# A minibinder against the ribonuclease P protein component

The target was the ribonuclease P protein component from Hyphomicrobiales.

Target sequence: MREPRATTVGRLTKRSDFVAAASGRRFHTERMTVQGLLRDDRNTSRLPEDGLRIGLTVTKRVGHATERNRIKRRLRSACGMVGLDYADIRADIVVIGRRDILAADYDVLIDDLRRALRVVTKPKTARPEGRPTPSSPPNGERRGHSHAQ

Starting minibinder sequence: NARRSEDEEEEEEEREFLRLVRAAKRLLKRLPEGASVYFRFGGITYRFTREQLEDLLEILEEEEEEEQ

The two are predicted to dock like this:
């Protein structure tokens, strides 16, 4: 396997980076919420421009400090494994661990992260211009058969 | 000097950050489900849905507690 992903997966620790990632894509399961923001969409990072960065967090509401630390260790291990497959993607990732991680099989955590990273690192597909999307037409009032140009 | 400029930007960012946290806490008390808000931070305007804002505050609450 000749891969350019010999780069390391960085850590995301600054508050401004968490703020930016929170505005990005979101993927969630019962065990975690994953946020991702491509750095090309952000433009203000002072950290290395290449490669993936991951921030891990677990809120106080999840449990006691011992439980939170255990969740972080499990996430760190799973992110270390899955993140290498995405190491060359210029994205900032935040993983918010939830209590259900304590009882989850490791393979489930791996699957969660693989799905999450695939979703949150996709090129921008939404196209909001700051306008609300028009309501879907509920019935057949369609003139869309011809796109008048 | 570039270092002085960076220190001033960091201090400004921290003040903006604290303002964002306060505003977000107030808005969540009355923000309806499905609504979005816009916040300016570091010269960038971000759009947060209610869920995104809740997630952000979850992260910030953990950092606040580590000081205690």
């Amino acid at each position: 396997m000749r891969e350019p992903r010999a780069t390391t997966v960085g850590r995301l620790t600054k508050r401004s980076d968490f703020v930016a990632a929170a505005s990005g894509r979101r993927f969630h399961t019962e065990r975690m919420t994953v946020q991702g923001l491509l750095r090309d969409d952000r433009n203000t990072s002072r950290l290395p421009e290449d490669g993936l960065r991951i921030g891990l967090t677990v809120t106080k509401r999840v449990g006691h400090a011992t439980e939170r630390n255990r969740i972080k260790r499990r996430l760190r291990s799973a992110c270390g494994m899955v993140g290498l497959d995405y190491a060359d993607i210029r994205a900032d990732i935040v993983v918010i661990g939830r209590r259900d991680i304590l009882a989850a099989d490791y393979d489930v955590l791996i699957d969660d992260l693989r799905r999450a990273l695939r979703v949150v690192t996709k090129p921008k597909t939404a196209r909001p211009e700051g306008r609300p999307t028009p309501s879907s037409p509920p019935n057949g009032e369609r003139r869309g058969h011809s796109h008048a140009q | 000097n570039a270092r002085r400029s960076e220190d001033e930007e960091e201090e400004e960012e921290e003040r903006e950050f604290l303002r964002l946290v306060r505003a977000a806490k107030r808005l969540l008390k009355r923000l309806p489900e499905g609504a979005s808000v816009y916040f300016r931070f570091g010269g960038i305007t971000y759009r947060f849905t209610r869920e995104q804002l809740e997630d952000l505050l979850e992260i910030l609450e953990e950092e606040e507690e580590e000081e205690q």

All structures and changes in binding described here were computed, and none was measured.

## The binder's helices and sheet

The first step, E9H + E14Q + Y46E, was predicted to impair binding. On the binder's first helix, E9 had lacked a stable contact and E14 had only grazed target R15, whereas Y46, on the second strand, had rested on V19, A20 and S23 of a target helix. A carboxylate probably suited that largely nonpolar patch poorly, although the variant could not be placed reliably.

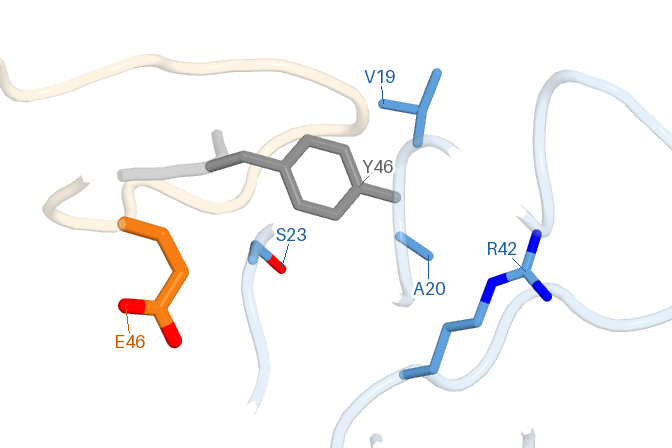
Y46E laid onto the earlier pose near target V19, A20 and S23, with the old side chain gray, the new one orange and target residues blue. These views use one predicted model apiece and draw its polar contacts as dashes; only those that persist from model to model count as bonds in the text.

L20Y + E58Q + E63L left predicted binding essentially unchanged. On the binder's second helix, Q58 gave up a salt bridge to target R98, and L63 traded one to target R15 for packing on target F18. Y20, on the first helix, found no lasting partner. Gains and losses may have cancelled, and the starting sequence remained the working design.

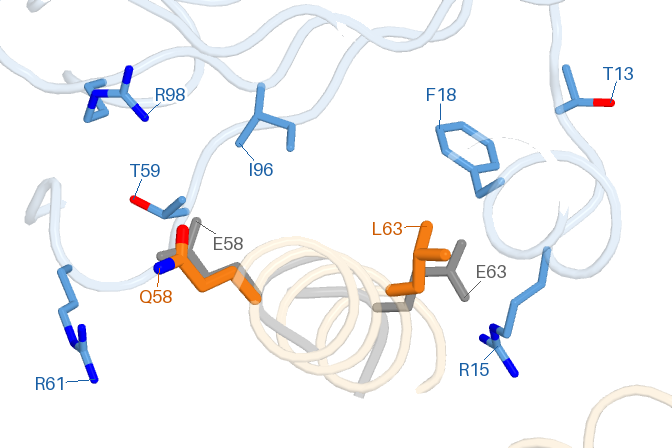
E63L and E58Q near target R15, F18, T59, R61 and R98.

S36A was predicted to improve binding and entered the working design. Neither serine nor alanine at this position on the binder's first strand held a contact with the target, and a few packing contacts elsewhere disappeared, so the interface did not explain the gain.

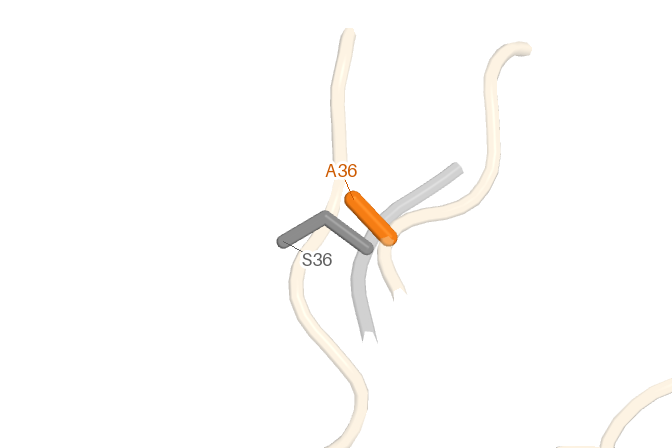
S36A, with no target residue close enough to draw.

With F41W + D55Q + L60T, binding was predicted to be severely impaired. F41, on the binder's first strand, had covered target R15, S16 and V19. On the second helix, D55 had formed salt bridges with target R26 and R98, while L60 had no steady partner. No reliable pose emerged to show which swap mattered.

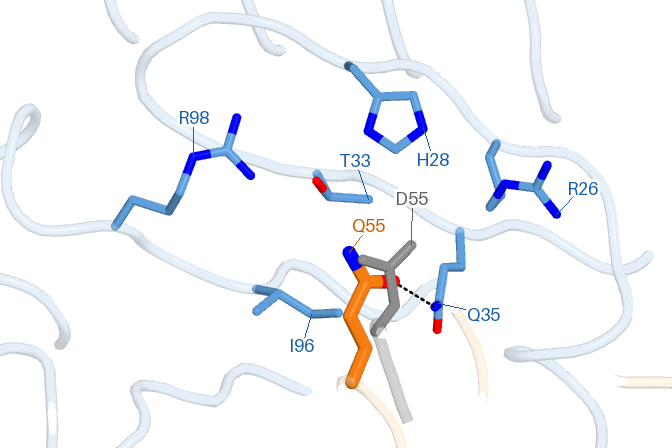
D55Q near target R26, Q35, I96 and R98.

The next step, E13F + K25R + F41W, was predicted to impair binding. On the binder's first helix, F13 packed on target S16 and V19 but could not keep the glutamate's hydrogen bonds to S16, and position 25 stayed out of contact. The pose shifted and W41 retained only target V19, suggesting that the larger ring fitted less well.

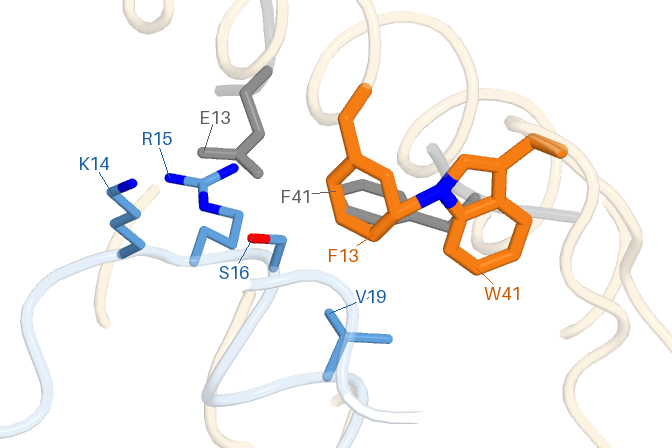
E13F and F41W near target R15, S16 and V19.

For L20V + Y46M + E51K, the prediction was greatly impaired binding. Binder L20 and Y46 had both lain against target V19, and E51, on the second helix, had paired with target R26. Lysine might have repelled that arginine while the other swaps thinned the packing, but the pose was too uncertain to tell.

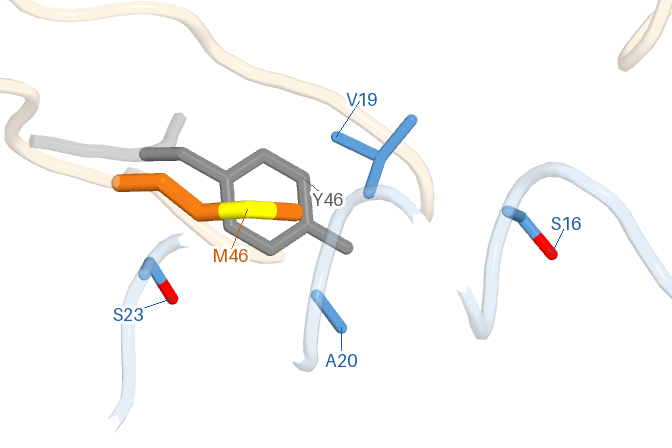
Y46M near target S16, V19, A20 and S23.

Y38R alone was predicted to impair binding. Neither side chain made a steady target contact from this site on the binder's first strand. Any effect was presumably indirect, perhaps through the binder's own fold.

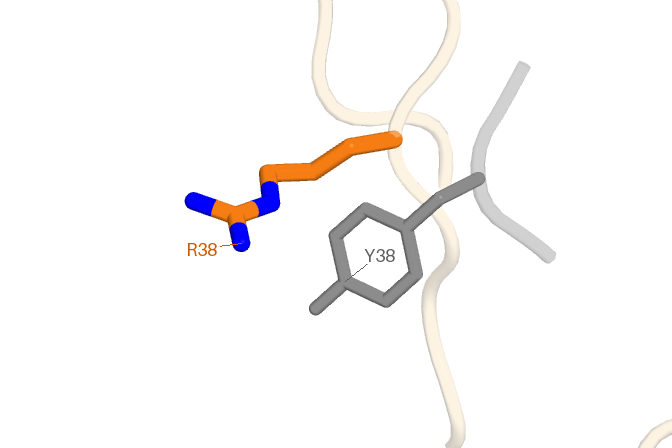
Y38R, with no target residue near enough to be shown.

## The target helix from R15 to S23

E14M + F48Y + E63F was predicted to improve binding, and all three swaps were carried forward. Y48, on the binder's second strand, kept the ring's packing on target A22 and S23 and added a hydrogen bond to the backbone of target V19. M14 exchanged a salt bridge with target R15 for packing on R15 and V19, while F63 settled against target R15 and F18. In the shifted pose, binder E11 took over the salt bridge.

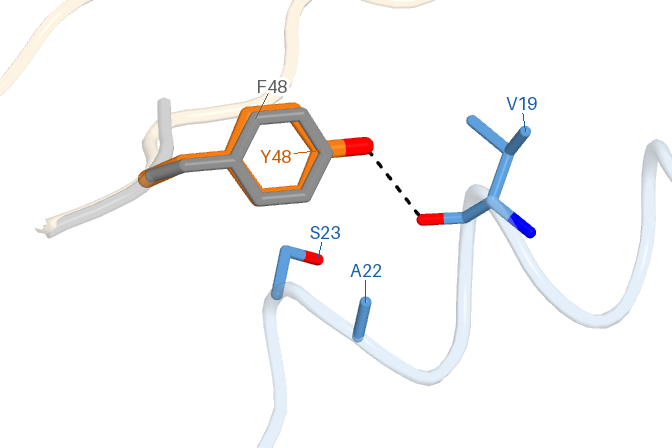
F48Y beside target V19, A22 and S23.

The reversal Y48F was predicted to impair binding. Phenylalanine still packed on target A22 and S23 but lost the hydrogen bond to the V19 backbone. Because only a hydroxyl had been removed, this step suggested that the bond had contributed to the preceding gain.

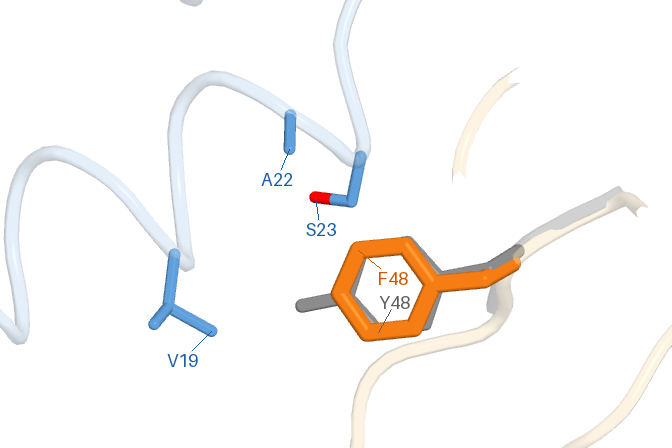
Y48F beside target V19, A22 and S23.

Binding was also predicted to be impaired by Y46R. The arginine still reached target A20 and S23 but no longer covered V19. As with glutamate and methionine earlier, a flexible chain seemed a poor substitute for the broad aromatic face.

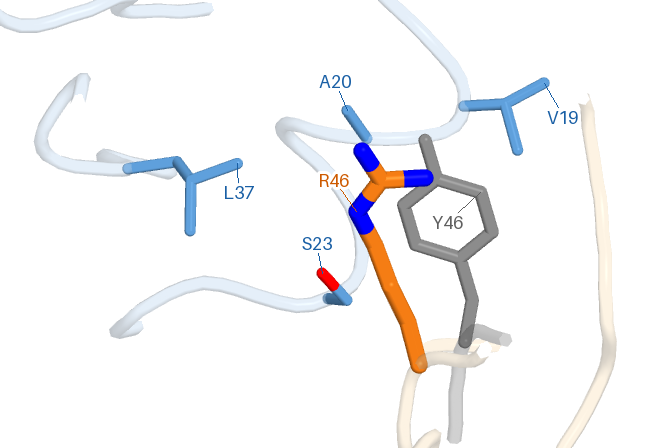
Y46R near target V19, A20 and S23.

## The rim around target R26 and T59

E10D + E51G + E58T was predicted to impair binding markedly. Binder G51 lost the salt bridge to target R26, and T58 lost the one to target R61 while still touching target T59. D10, on the first helix, merely brushed target R15. Removing two acids that faced arginines was the likeliest cost.

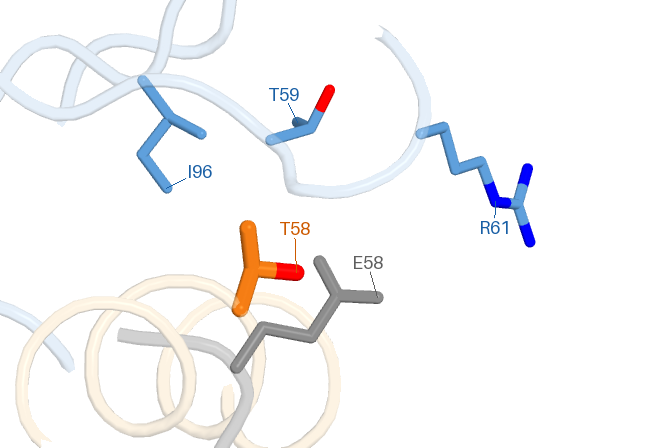
E58T near target T59, R61 and I96.

E11N + E51M + Q52L was likewise predicted to impair binding heavily. Binder N11 reduced a salt bridge with target R15 to a hydrogen bond, and M51 only packed on target R26. On the second helix, L52 lay against target S23 and R26 but could not reproduce the glutamine's hydrogen bonds to the backbone of target A22 and G24. Nonpolar contact apparently did not repay these polar losses.

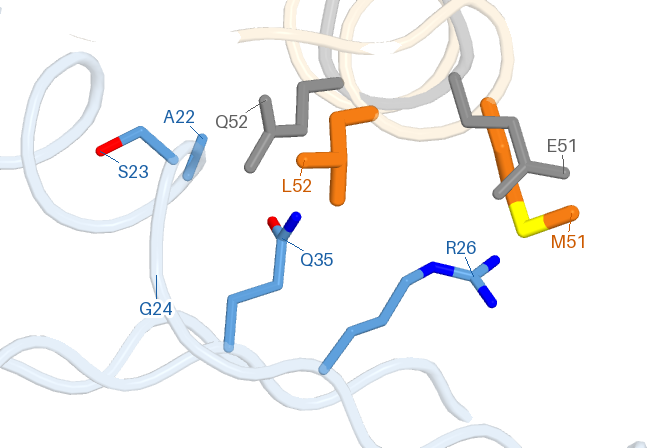
Q52L and E51M near target A22, S23, G24 and R26.

The step E51W + E62L + F63K was predicted to impair binding. Along the binder's second helix, W51 lost the salt bridge to target R26, and L62 only skimmed target T57, V58 and K60 where glutamate had packed on T59. K63 kept target F18 but lost R15, possibly because their like charges repelled.

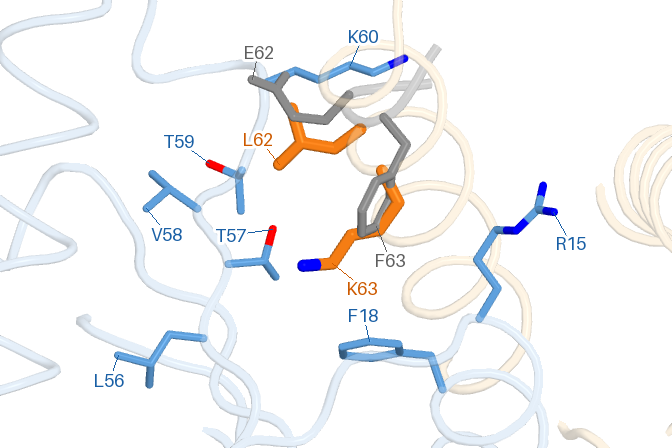
E62L and F63K near target R15, F18, T57, V58 and K60.

On its own, R47H was predicted to impair binding. Both residues made only glancing contact with target S23 from the binder's second strand. Binder L60 slipped off target V19, but the contacts offered no clear cause.

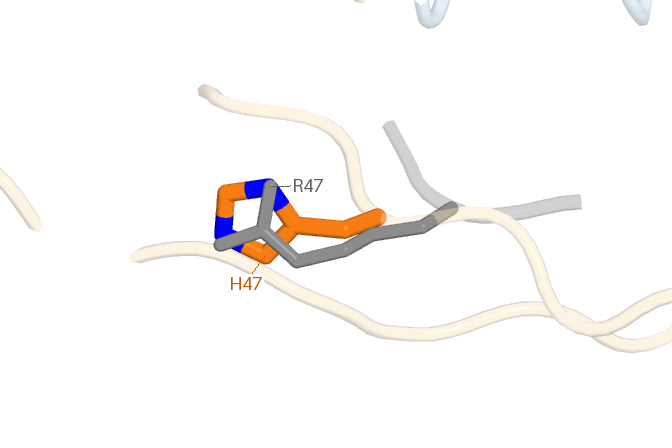
R47H, with no target residue within drawing range.

For F41M + E58D + E65D, impaired binding was again predicted. Binder M41 touched target S16 and A20 but left V19. D58 preserved the salt bridge to target R61, whereas D65, late in the second helix, lost the one to target K60, plausibly because aspartate was too short.

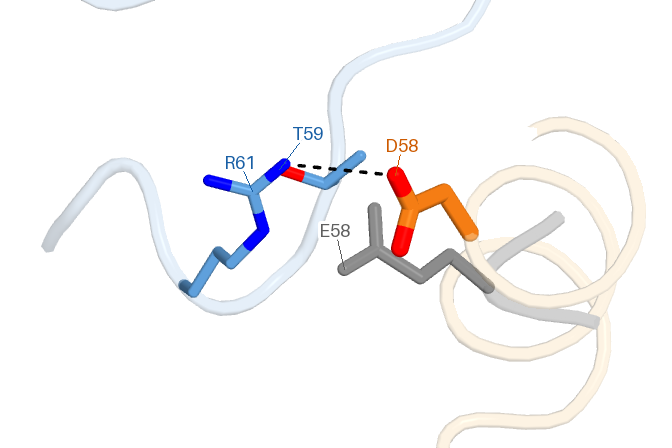
E58D beside target T59 and R61.

F17N + Y48H + Q52N was predicted to impair binding sharply. N17, on the binder's first helix, gave up packing on target V19, and the shorter N52 kept a backbone hydrogen bond to target A22 but not to G24. H48 reproduced the tyrosine's contacts, so the bond to the V19 backbone was not sufficient to protect this variant.

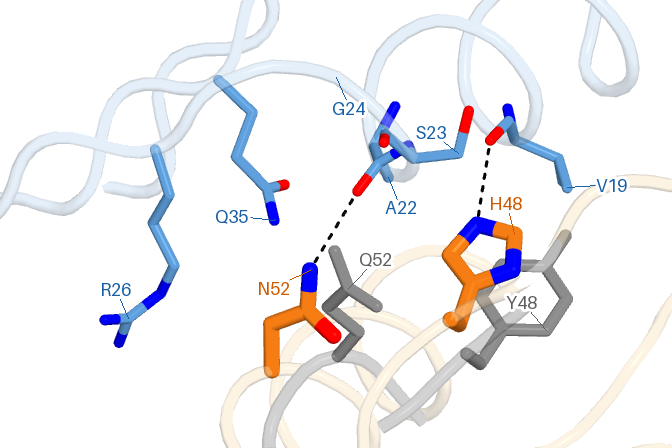
Y48H and Q52N near target V19, A22, S23 and G24.

Next, F41W + E51F + L60M was predicted to impair binding. Binder W41 again touched only target V19, and F51 forfeited the salt bridge to target R26. M60 stayed on V19 and exchanged target R15 for F18. The first two swaps echoed earlier losses, leaving the methionine's own effect unresolved.

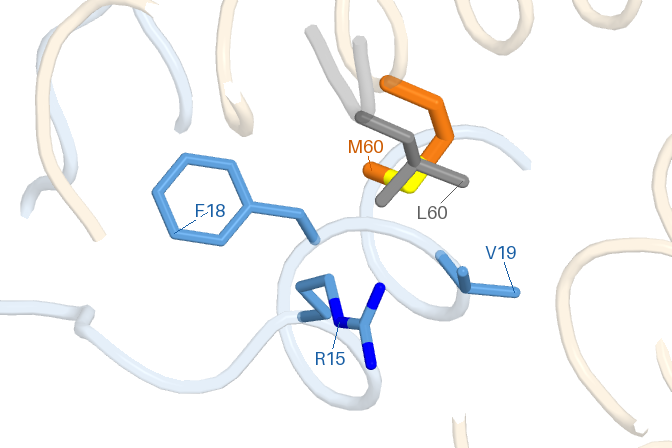
L60M near target R15, F18 and V19.

## The target's strands and adjoining loops

E10D + T49A + E62Y was predicted to improve binding and became the working design. Binder Y62 packed on target T57 and V58, where a strand runs into a loop, in place of the glutamate's contact with T59. D10 scarcely reached the target, and position 49, on the second strand, had no steady contact before or after. The ring, covering a surface that leucine had only skimmed, was a plausible but unisolated source of the gain.

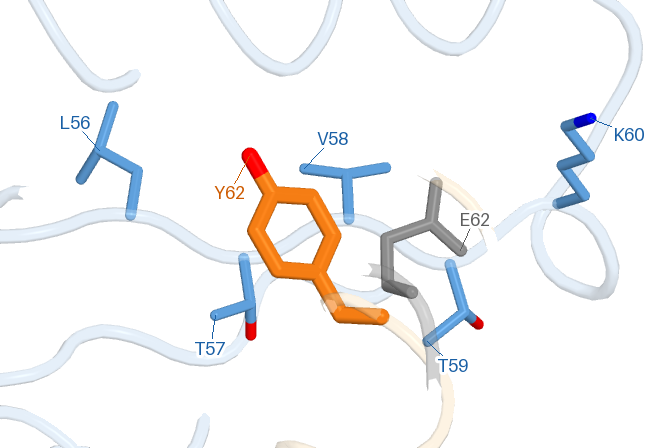
E62Y near target T57, V58 and T59.

F39L + E51D + D55N was predicted to improve binding and was retained. Binder D51 kept the salt bridge to target R26. N55 surrendered its own bridge to R26 and a hydrogen bond to target Q35, leaving only faint contacts, while position 39, on the first strand, stayed off the interface. The pose shifted, bringing binder F17 onto target R15 and binder L20 and F41 onto target V19. That repacking may have helped, but the swapped residues' own contacts did not explain the result.

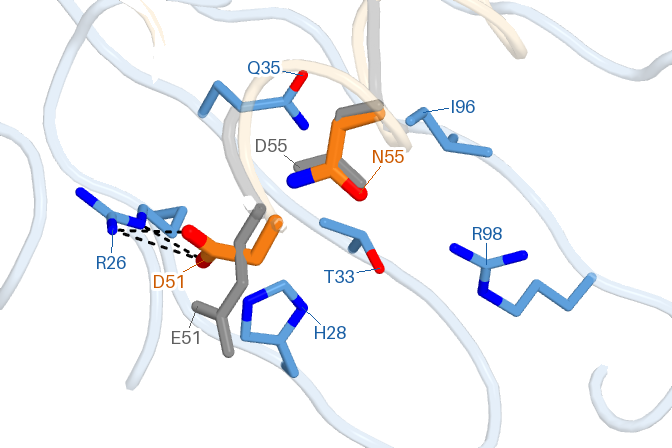
D55N and E51D near target R26, H28, T33, Q35 and I96.

## The whole interface

This variant was the best overall, with a confidently modelled interface and predicted binding greatly improved over the start.

Final sequence: NARRSEDEEDEEEMREFLRLVRAAKRLLKRLPEGAAVYLRFGGITYRYARDQLENLLEILEYFEEEEQ

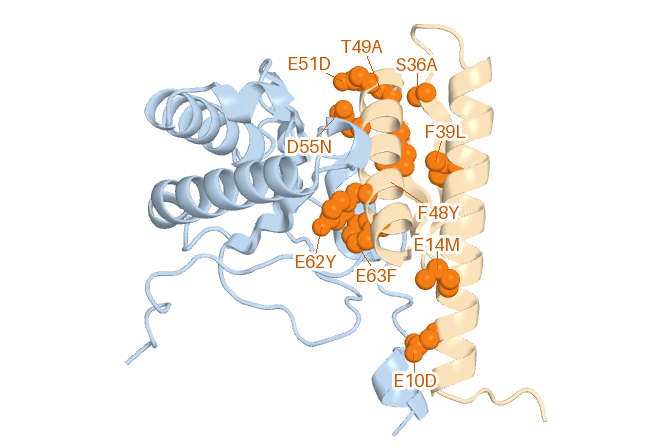
The final complex, with the target pale blue, the binder pale orange and side chains that differ from the start as orange spheres.

The predictions favored nonpolar cover for the target helix around V19, supplied by binder F17, L20, F41, Y46 and L56. Tyrosine at binder position 48 added a backbone hydrogen bond and outperformed phenylalanine in a direct comparison. Further along, binder I59 packed among target F18, T57, V94 and I96. Aromatic rings appeared to suit binder position 62, against target T57 and V58, and position 63, against R15 and F18, although both arrived with other swaps.

Around this core, the predictions favored an acid at binder position 51 for target R26, glutamine at 52 for the target backbone near G24, and glutamates at 58 and 65 facing target R61, R98 and K60. Position 55 did not need its charge in the final context.

The swaps to avoid, on these predictions, were Y46R, Y48F and, despite their distance from the core, Y38R and R47H. Evidence from combined swaps also weighed against replacing binder F41 or Q52, removing the acid at 51, or placing lysine at 63 beside target R15.